The starting design is a helical minibinder of 71 residues that lays its second and third helices against a PadR family transcriptional regulator from Chloroflexota.

Target sequence: MKTQTVTEQIENLSQELRRGVLPLAVLSMLGANKYGYALINDLEECGIKIDQGTLYPMLRRLEDKGLLQSSWVLEGARPRRYYQTSEEGREVLALLSTEFRSLNQLIENLLAEKPAK

Starting binder sequence: QSLKEILKKFLSKDQIIELLMQAIKLEEELKKKEEKGEGEIARELEEAIEELMDELEEAIDEMEAEEEQHQ

In silico complex, binder last:
Amino acid sequence: MKTQTVTEQIENLSQELRRGVLPLAVLSMLGANKYGYALINDLEECGIKIDQGTLYPMLRRLEDKGLLQSSWVLEGARPRRYYQTSEEGREVLALLSTEFRSLNQLIENLLAEKPAK
Amino acid sequence: QSLKEILKKFLSKDQIIELLMQAIKLEEELKKKEEKGEGEIARELEEAIEELMDELEEAIDEMEAEEEQHQ
């Protein structure tokens, strides 16, 4: 079997990196009330490819932790489940955002060479 | 073959909606029992129902998207 190309390796690693920020992205995007299919589309537009089989269990875990809330809304005859970040979820989002900014600064420092070597 | 694909193949959208309505009612009943401290079995069943609701909702969303594309 042939090894993966550099292009394939970068694609795989980039998707893993983007998925690491998925809880932050989800809590942020659900500041507005959304149903799951709309959220998948919005995430994809932001460069995060995710299917329903991965996203929906995450939504349930976040709701079980009290970070999301959901309700069923009848749209005509069919129910649709909408999710929104809870008050506790907004607090967690703020803390995660601070942690992300700290991590970003750490990575920036690691990637930069000091001029006075 | 996923459960979603099987559902779309053999059931109408109206039948899938009815199943989703029934699953929603069942989950509401299980959440009431969880408040009474019957946690372990009710929780496992609740999780299975959530997974079923995911598949039902996905099937409905896809059928509606296909309708919008003008067959």

Nothing here is measured in a lab: every structure is computed, and every outcome is judged from the predicted interface.

On binder helix 2, Leu20, Met21 and Ile24 cover a nonpolar patch formed by Trp72, Leu74 and Pro79 on the target's strands. Binder helix 3 runs a line of acidic side chains past the target's Arg60, Arg78, Arg80 and Arg81, and also reaches its Tyr37, Gln52 and Tyr56. Each mutant is made from, and compared with, the baseline, meaning the best design so far.

What does E51D, which shortens an acidic side chain on helix 3, do?

Result: Predicted binding is about the same, and the starting design remains the baseline. Glu51 only grazes the target's Arg60, whereas Asp51 forms a salt bridge with it. The new pairing brings no clear benefit, perhaps because the binder's Asp54 already pairs with that arginine.

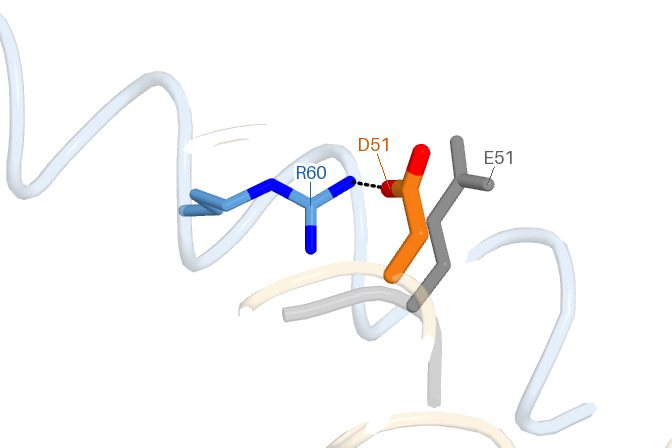
E51D beside target Arg60, with the old side chain in gray, the new one in orange and the target in blue. Throughout, dashed lines are the polar contacts of just the one model drawn; the text counts only contacts that most of the models share.

How does D61W, a large aromatic ring in place of a small acid on helix 3, fare?

Result: This mutant is a poorer predicted binder and is set aside. Asp61 rests against the target's Tyr37 and forms salt bridges with its Arg78 and Arg80. Tryptophan keeps the tyrosine contact but has no charge to offer the arginines, which probably accounts for the decline.

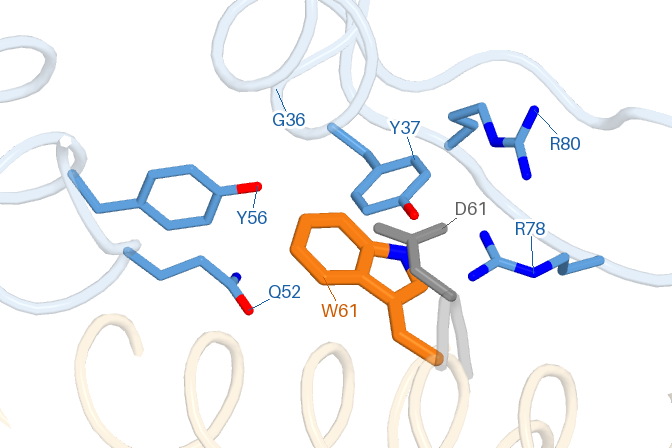
D61W among target Tyr37, Gln52, Tyr56, Arg78 and Arg80.

What happens with E57F, in the middle of helix 3?

Result: The change gives a poorer predicted binder, so Glu57 stays. The glutamate lies against the target's Trp72, which might seem a natural partner for phenylalanine, yet the mutant cannot be placed on the target with confidence. A rigid ring may fit badly here, or an acid may better suit the target's nearby arginines.

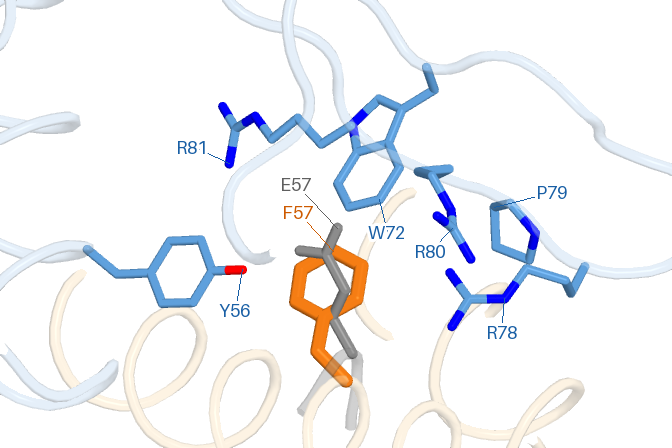
E57F with target Tyr56, Trp72 and the stretch from Arg78 to Arg81.

What comes of combining I24S+E50A+D54Y+E62Q across helices 2 and 3?

Result: The combination is a far poorer predicted binder and is dropped. In the baseline, Ile24 covers target Trp72 and Pro79, Glu50 and Asp54 pair with target Arg81 and Arg60 respectively, and Glu62 brushes target Gln52. The mutant has no reliable placement. It gives up nonpolar surface and three negative charges together, so the loss cannot be assigned to one mutation.

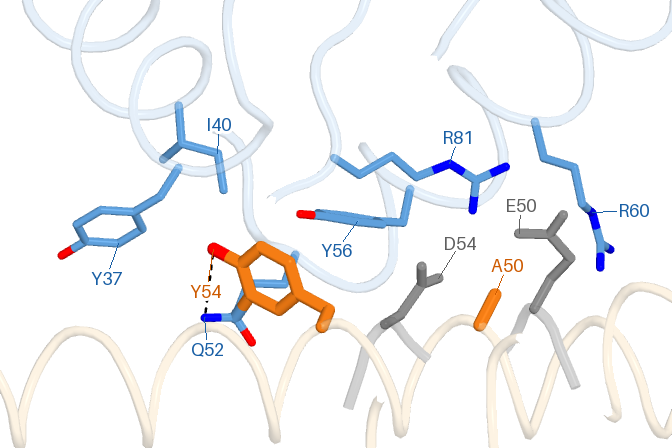
D54Y and E50A near target Tyr56, Arg60 and Arg81.

Does E62D, a shorter acid on helix 3, make a difference?

Result: Predicted binding is essentially unchanged, as is the baseline. Glutamate and aspartate alike make only glancing contact with the target's Gln52. The charge is preserved and the position sits at the rim of the interface, which plausibly explains the tolerance.

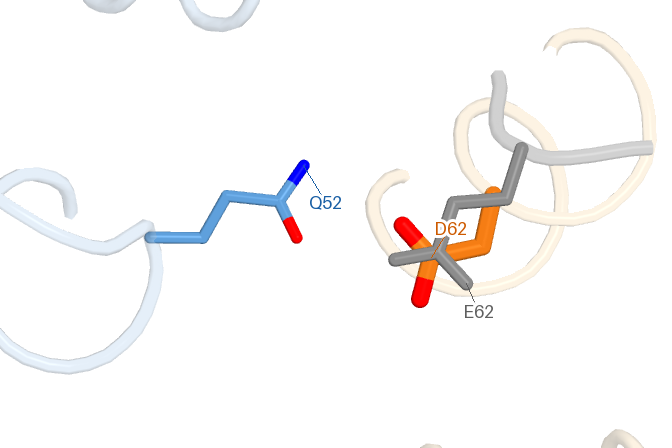
E62D next to target Gln52.

How does the design respond to L20E+E27I+D54N+E62D?

Result: It becomes a much poorer predicted binder, and the baseline stands. Before the change, Leu20 sits on target Trp72 and Pro79, Glu27 skims that tryptophan, Asp54 meets target Tyr56 and Arg60, and Glu62 lies at the rim. Afterward, no dependable complex emerges. Putting a charge on the nonpolar patch through L20E is a reasonable suspect, since burying a carboxylate is costly, but that mutation is not tested alone.

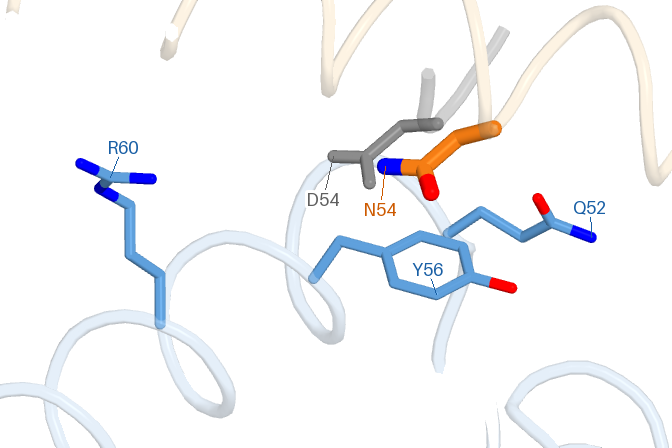
D54N with target Gln52, Tyr56 and Arg60.

What is the effect of E50A+E51D+D54G+E57F, all on helix 3?

Result: A far poorer predicted binder comes out, and it is discarded. The original residues face the target's Tyr56, Arg60, Trp72 and Arg81, while the mutant's position is too uncertain to read contacts from. E57F is already unfavorable alone and E51D about neutral. The further decline may reflect the trimmed side chains at 50 and 54, or glycine's tendency to loosen a helix.

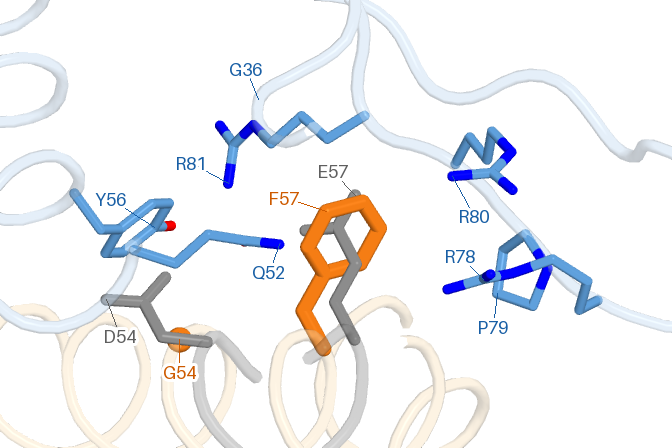
E57F and D54G near target Gln52, Tyr56, Arg80 and Arg81.

What does I24P do on helix 2?

Result: Proline makes this a poorer predicted binder, so Ile24 is kept. Isoleucine touches both Trp72 and Pro79 of the target, whereas proline reaches only Trp72. Proline also lacks the backbone NH that a helix uses for hydrogen bonding, so lost packing and local distortion could both contribute.

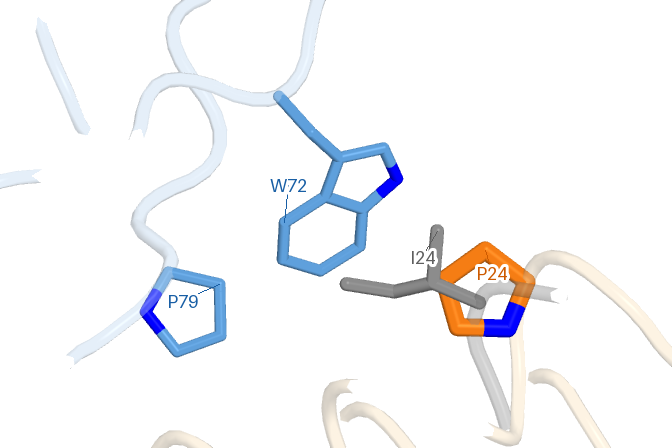
I24P against target Trp72 and Pro79.

Where does E50D+E57Q+E58P+E62L leave the design?

Result: It is a much poorer predicted binder, and none of the mutations is retained. The four glutamates of helix 3 originally lie along the target's Arg60, Arg81, Trp72 and Gln52. With them replaced, the binder finds no convincing seat. A proline in the middle of this contact helix could disrupt it, although the reduced negative charge may matter too.

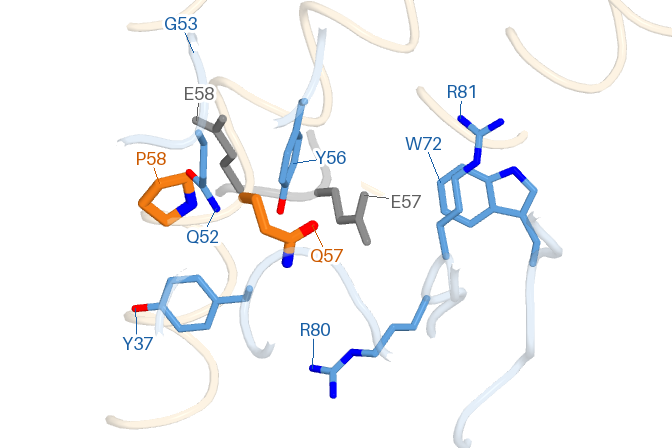
E57Q and E58P, with the mutant laid onto the baseline's pose, near target Gln52, Tyr56 and Trp72.

How about L20F+M21L+I24V+E50D, where each side chain keeps its broad chemical class?

Result: This too is a far poorer predicted binder, leaving the baseline as it is. Leu20, Met21 and Ile24 fit over the target's Trp72, Leu74 and Pro79, and Glu50 reaches its Arg81. No trustworthy arrangement is found for the mutant. The loss suggests that length and shape matter at one or more of these positions, beyond simply being oily or acidic.

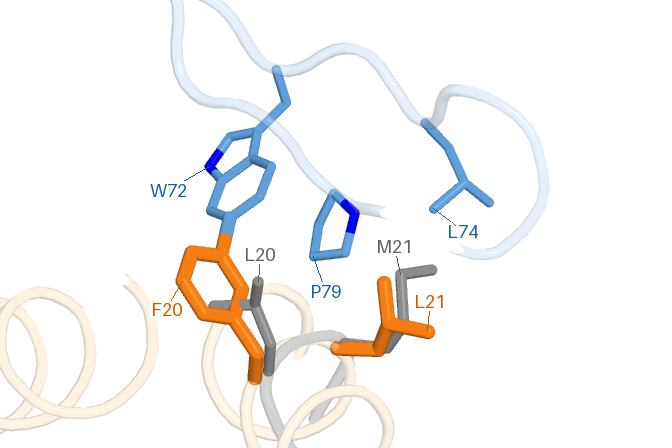
L20F and M21L by target Trp72, Leu74 and Pro79.

What follows from D54Y+E57F+E58Q+I60P on helix 3?

Result: The mutant is rejected as a much poorer predicted binder. In the baseline, these positions contact the target's Tyr56, Arg60, Trp72, Gln52 and Arg78, but the new side chains cannot be located against the target with any assurance. The set includes the unfavorable E57F, a second bulky ring and a proline within the helix, and their effects cannot be separated.

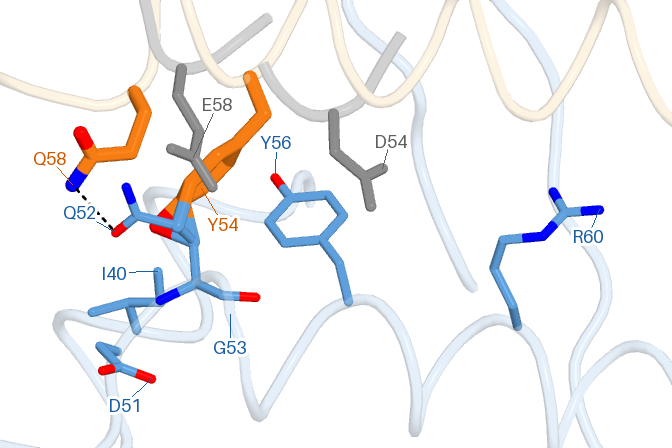
D54Y and E58Q near target Gln52, Gly53, Tyr56 and Arg60.

What does E58M+I60L+E62D+H70N do along the same helix?

Result: This is a better predicted binder, and all four mutations enter the new baseline. Where Glu58 lies only against target Gln52, Met58 touches both Gln52 and Tyr56, and its backbone hydrogen bonds to Gln52. Asp62 now hydrogen bonds to that glutamine as well. Leu60 keeps isoleucine's contact with target Arg78, and position 70 has no steady partner before or after.

Elsewhere, binder Lys4 gains a hydrogen bond to target Gln52 and binder Ala65 meets target Tyr37, while the salt bridges from Glu50 to target Arg81 and from Asp61 to target Arg80 disappear. Closer engagement around Gln52 and Tyr56 seems to outweigh those losses, though this mutant cannot show which mutation is responsible.

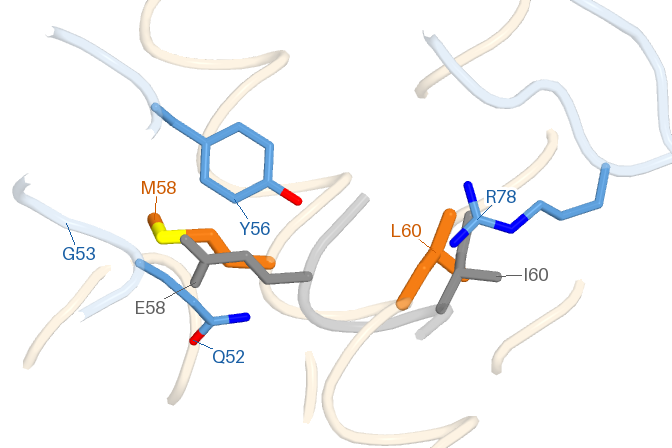
E58M and I60L with target Gln52, Gly53, Tyr56 and Arg78.

What happens when E64M puts a methionine farther along helix 3?

Result: The single change makes a far poorer predicted binder, so Glu64 remains. The glutamate forms salt bridges with both Arg78 and Arg80 of the target. Methionine merely leans on Arg78, and a hydrogen bond from binder Asp61 to target Gln52 is also lost. Negative charge appears important here, perhaps especially now that Asp61 no longer pairs with Arg80.

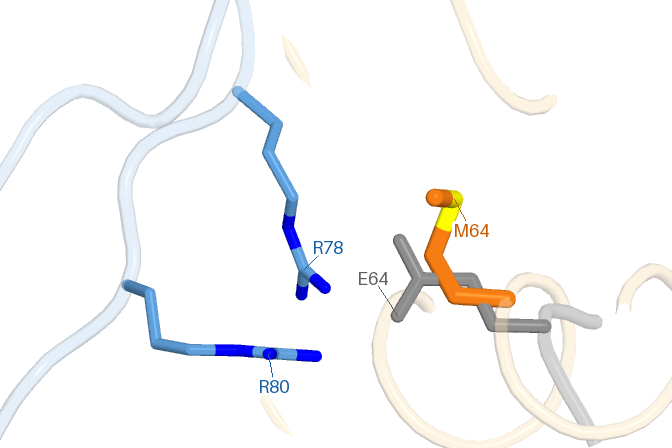
E64M beside target Arg78 and Arg80.

How does I17H+E57Q+L60F+D62R compare with the baseline?

Result: It is a much poorer predicted binder and goes no further. In the baseline, Ile17 and Leu60 both rest on target Arg78, Glu57 lies against target Tyr56 and Trp72, and Asp62 hydrogen bonds to target Gln52. The mutant's docking is unresolved. Crowding around Arg78 and a more positive binder facing an arginine-rich surface are both possible causes.

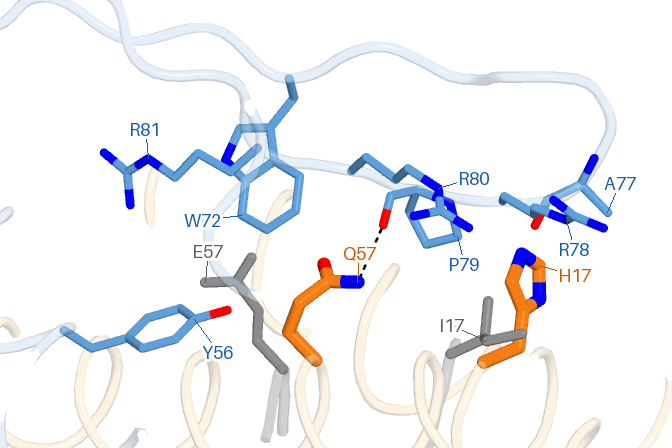
E57Q and I17H near target Tyr56, Trp72 and Arg78.

What do the exchanges among nonpolar residues in M21I+I24V+M58L+L60M produce?

Result: They produce a far poorer predicted binder, and the baseline holds. On helix 2, Ile21 keeps target Pro79 but loses Leu74, and Val24 keeps target Trp72 but loses Pro79. On helix 3, Met60 still touches target Arg78, while Leu58 retains its packing without the backbone hydrogen bond to target Gln52.

Binder Asp61 also lets go of Gln52. It gains a salt bridge to target Arg80, and Glu57 gains a hydrogen bond to the backbone of target Arg81, but these evidently do not compensate. Thinner coverage of both the nonpolar patch and Gln52 is a likely explanation.

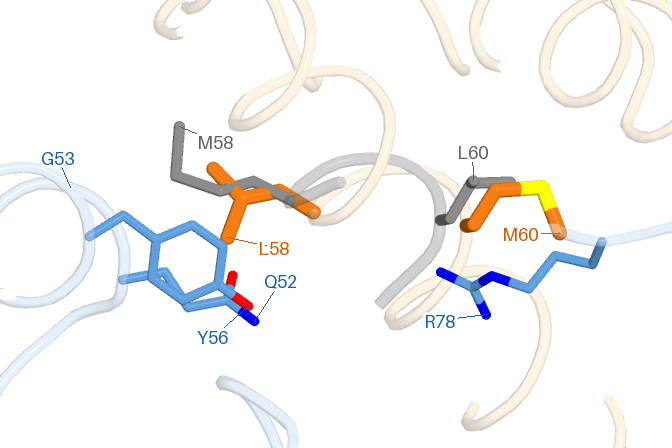
M58L and L60M with target Gln52, Gly53, Tyr56 and Arg78.

What does M58L do by itself?

Result: Leucine gives a poorer predicted binder, so Met58 stays. Both side chains touch target Gln52 and Tyr56, but the hydrogen bonds to Gln52 from the binder's residue 58 backbone, Lys4 and Asp62 all vanish. Ala65 also leaves target Tyr37, although Asp61 regains target Arg80. Flexible, unbranched methionine may let the helix settle more snugly. The decline is smaller than in the preceding mutant, implying that its other three mutations together carry a cost.

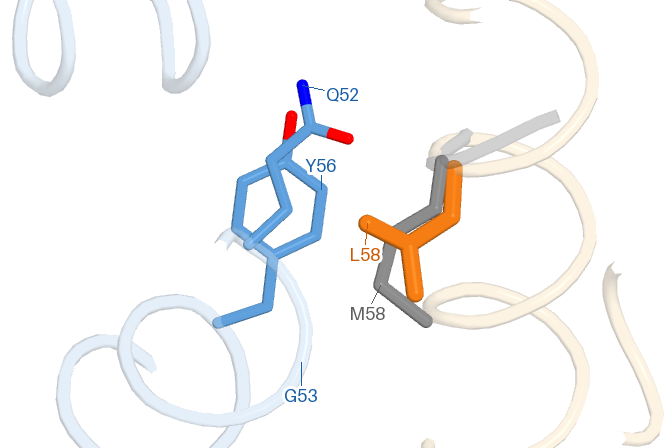
M58L beside target Gln52, Gly53 and Tyr56.

What is the effect of D54I, a nonpolar side chain in place of an acid on helix 3?

Result: The mutant is a better predicted binder and becomes the baseline. Asp54 touches target Tyr56 and forms a salt bridge with Arg60. Isoleucine gives up that bridge and nestles against the target's Tyr56, Pro57 and Arg60. Their rings and the arginine's hydrocarbon stem offer a nonpolar surface that apparently rewards packing more than charge pairing. The earlier combinations that changed Asp54 therefore probably do not suffer simply from losing its salt bridge.

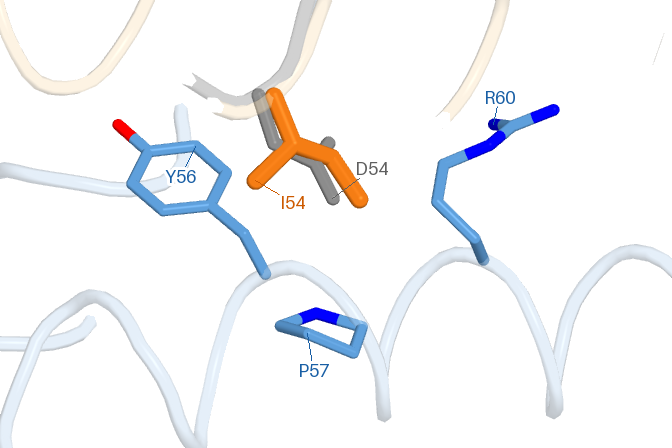
D54I with target Tyr56, Pro57 and Arg60.

The best design overall carries D54I+E58M+I60L+E62D+H70N. It is a far better predicted binder than the starting design, and its interface is modelled with confidence.

Final binder sequence: QSLKEILKKFLSKDQIIELLMQAIKLEEELKKKEEKGEGEIARELEEAIEELMIELEMALDDMEAEEEQNQ

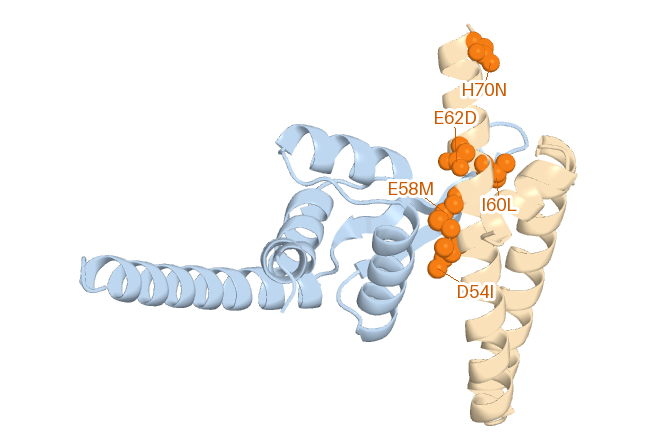
The whole final complex, with the target in pale blue, the binder in pale orange and the side chains that differ from the start as orange spheres.

For this target, the predictions favor a binder whose helix 2 covers the target's Trp72, Leu74 and Pro79 with well-fitted nonpolar side chains: Leu20, Met21 and Ile24, supported by Met53 from helix 3. They favor nonpolar residues against target Tyr56 too, with isoleucine preferred to aspartate at 54 and methionine to leucine at 58. Binder Ile17 and Leu60 supply aliphatic packing on target Arg78.

The favored polar contacts are just as specific. Acids belong at binder positions 61 and 64, facing target Arg78 and Arg80, and glutamate does better than phenylalanine at 57. In the best design, Glu50 also pairs with target Arg60 and Arg81, while Lys4, Asp61, Asp62 and the Met58 backbone hydrogen bond to target Gln52. The predictions argue against prolines in the contact helices, nonpolar replacements for Asp61 or Glu64, and assuming that similar nonpolar residues are interchangeable. Polar or charged residues on the nonpolar face of helix 2 also look unfavorable, though that evidence comes only from combined mutations.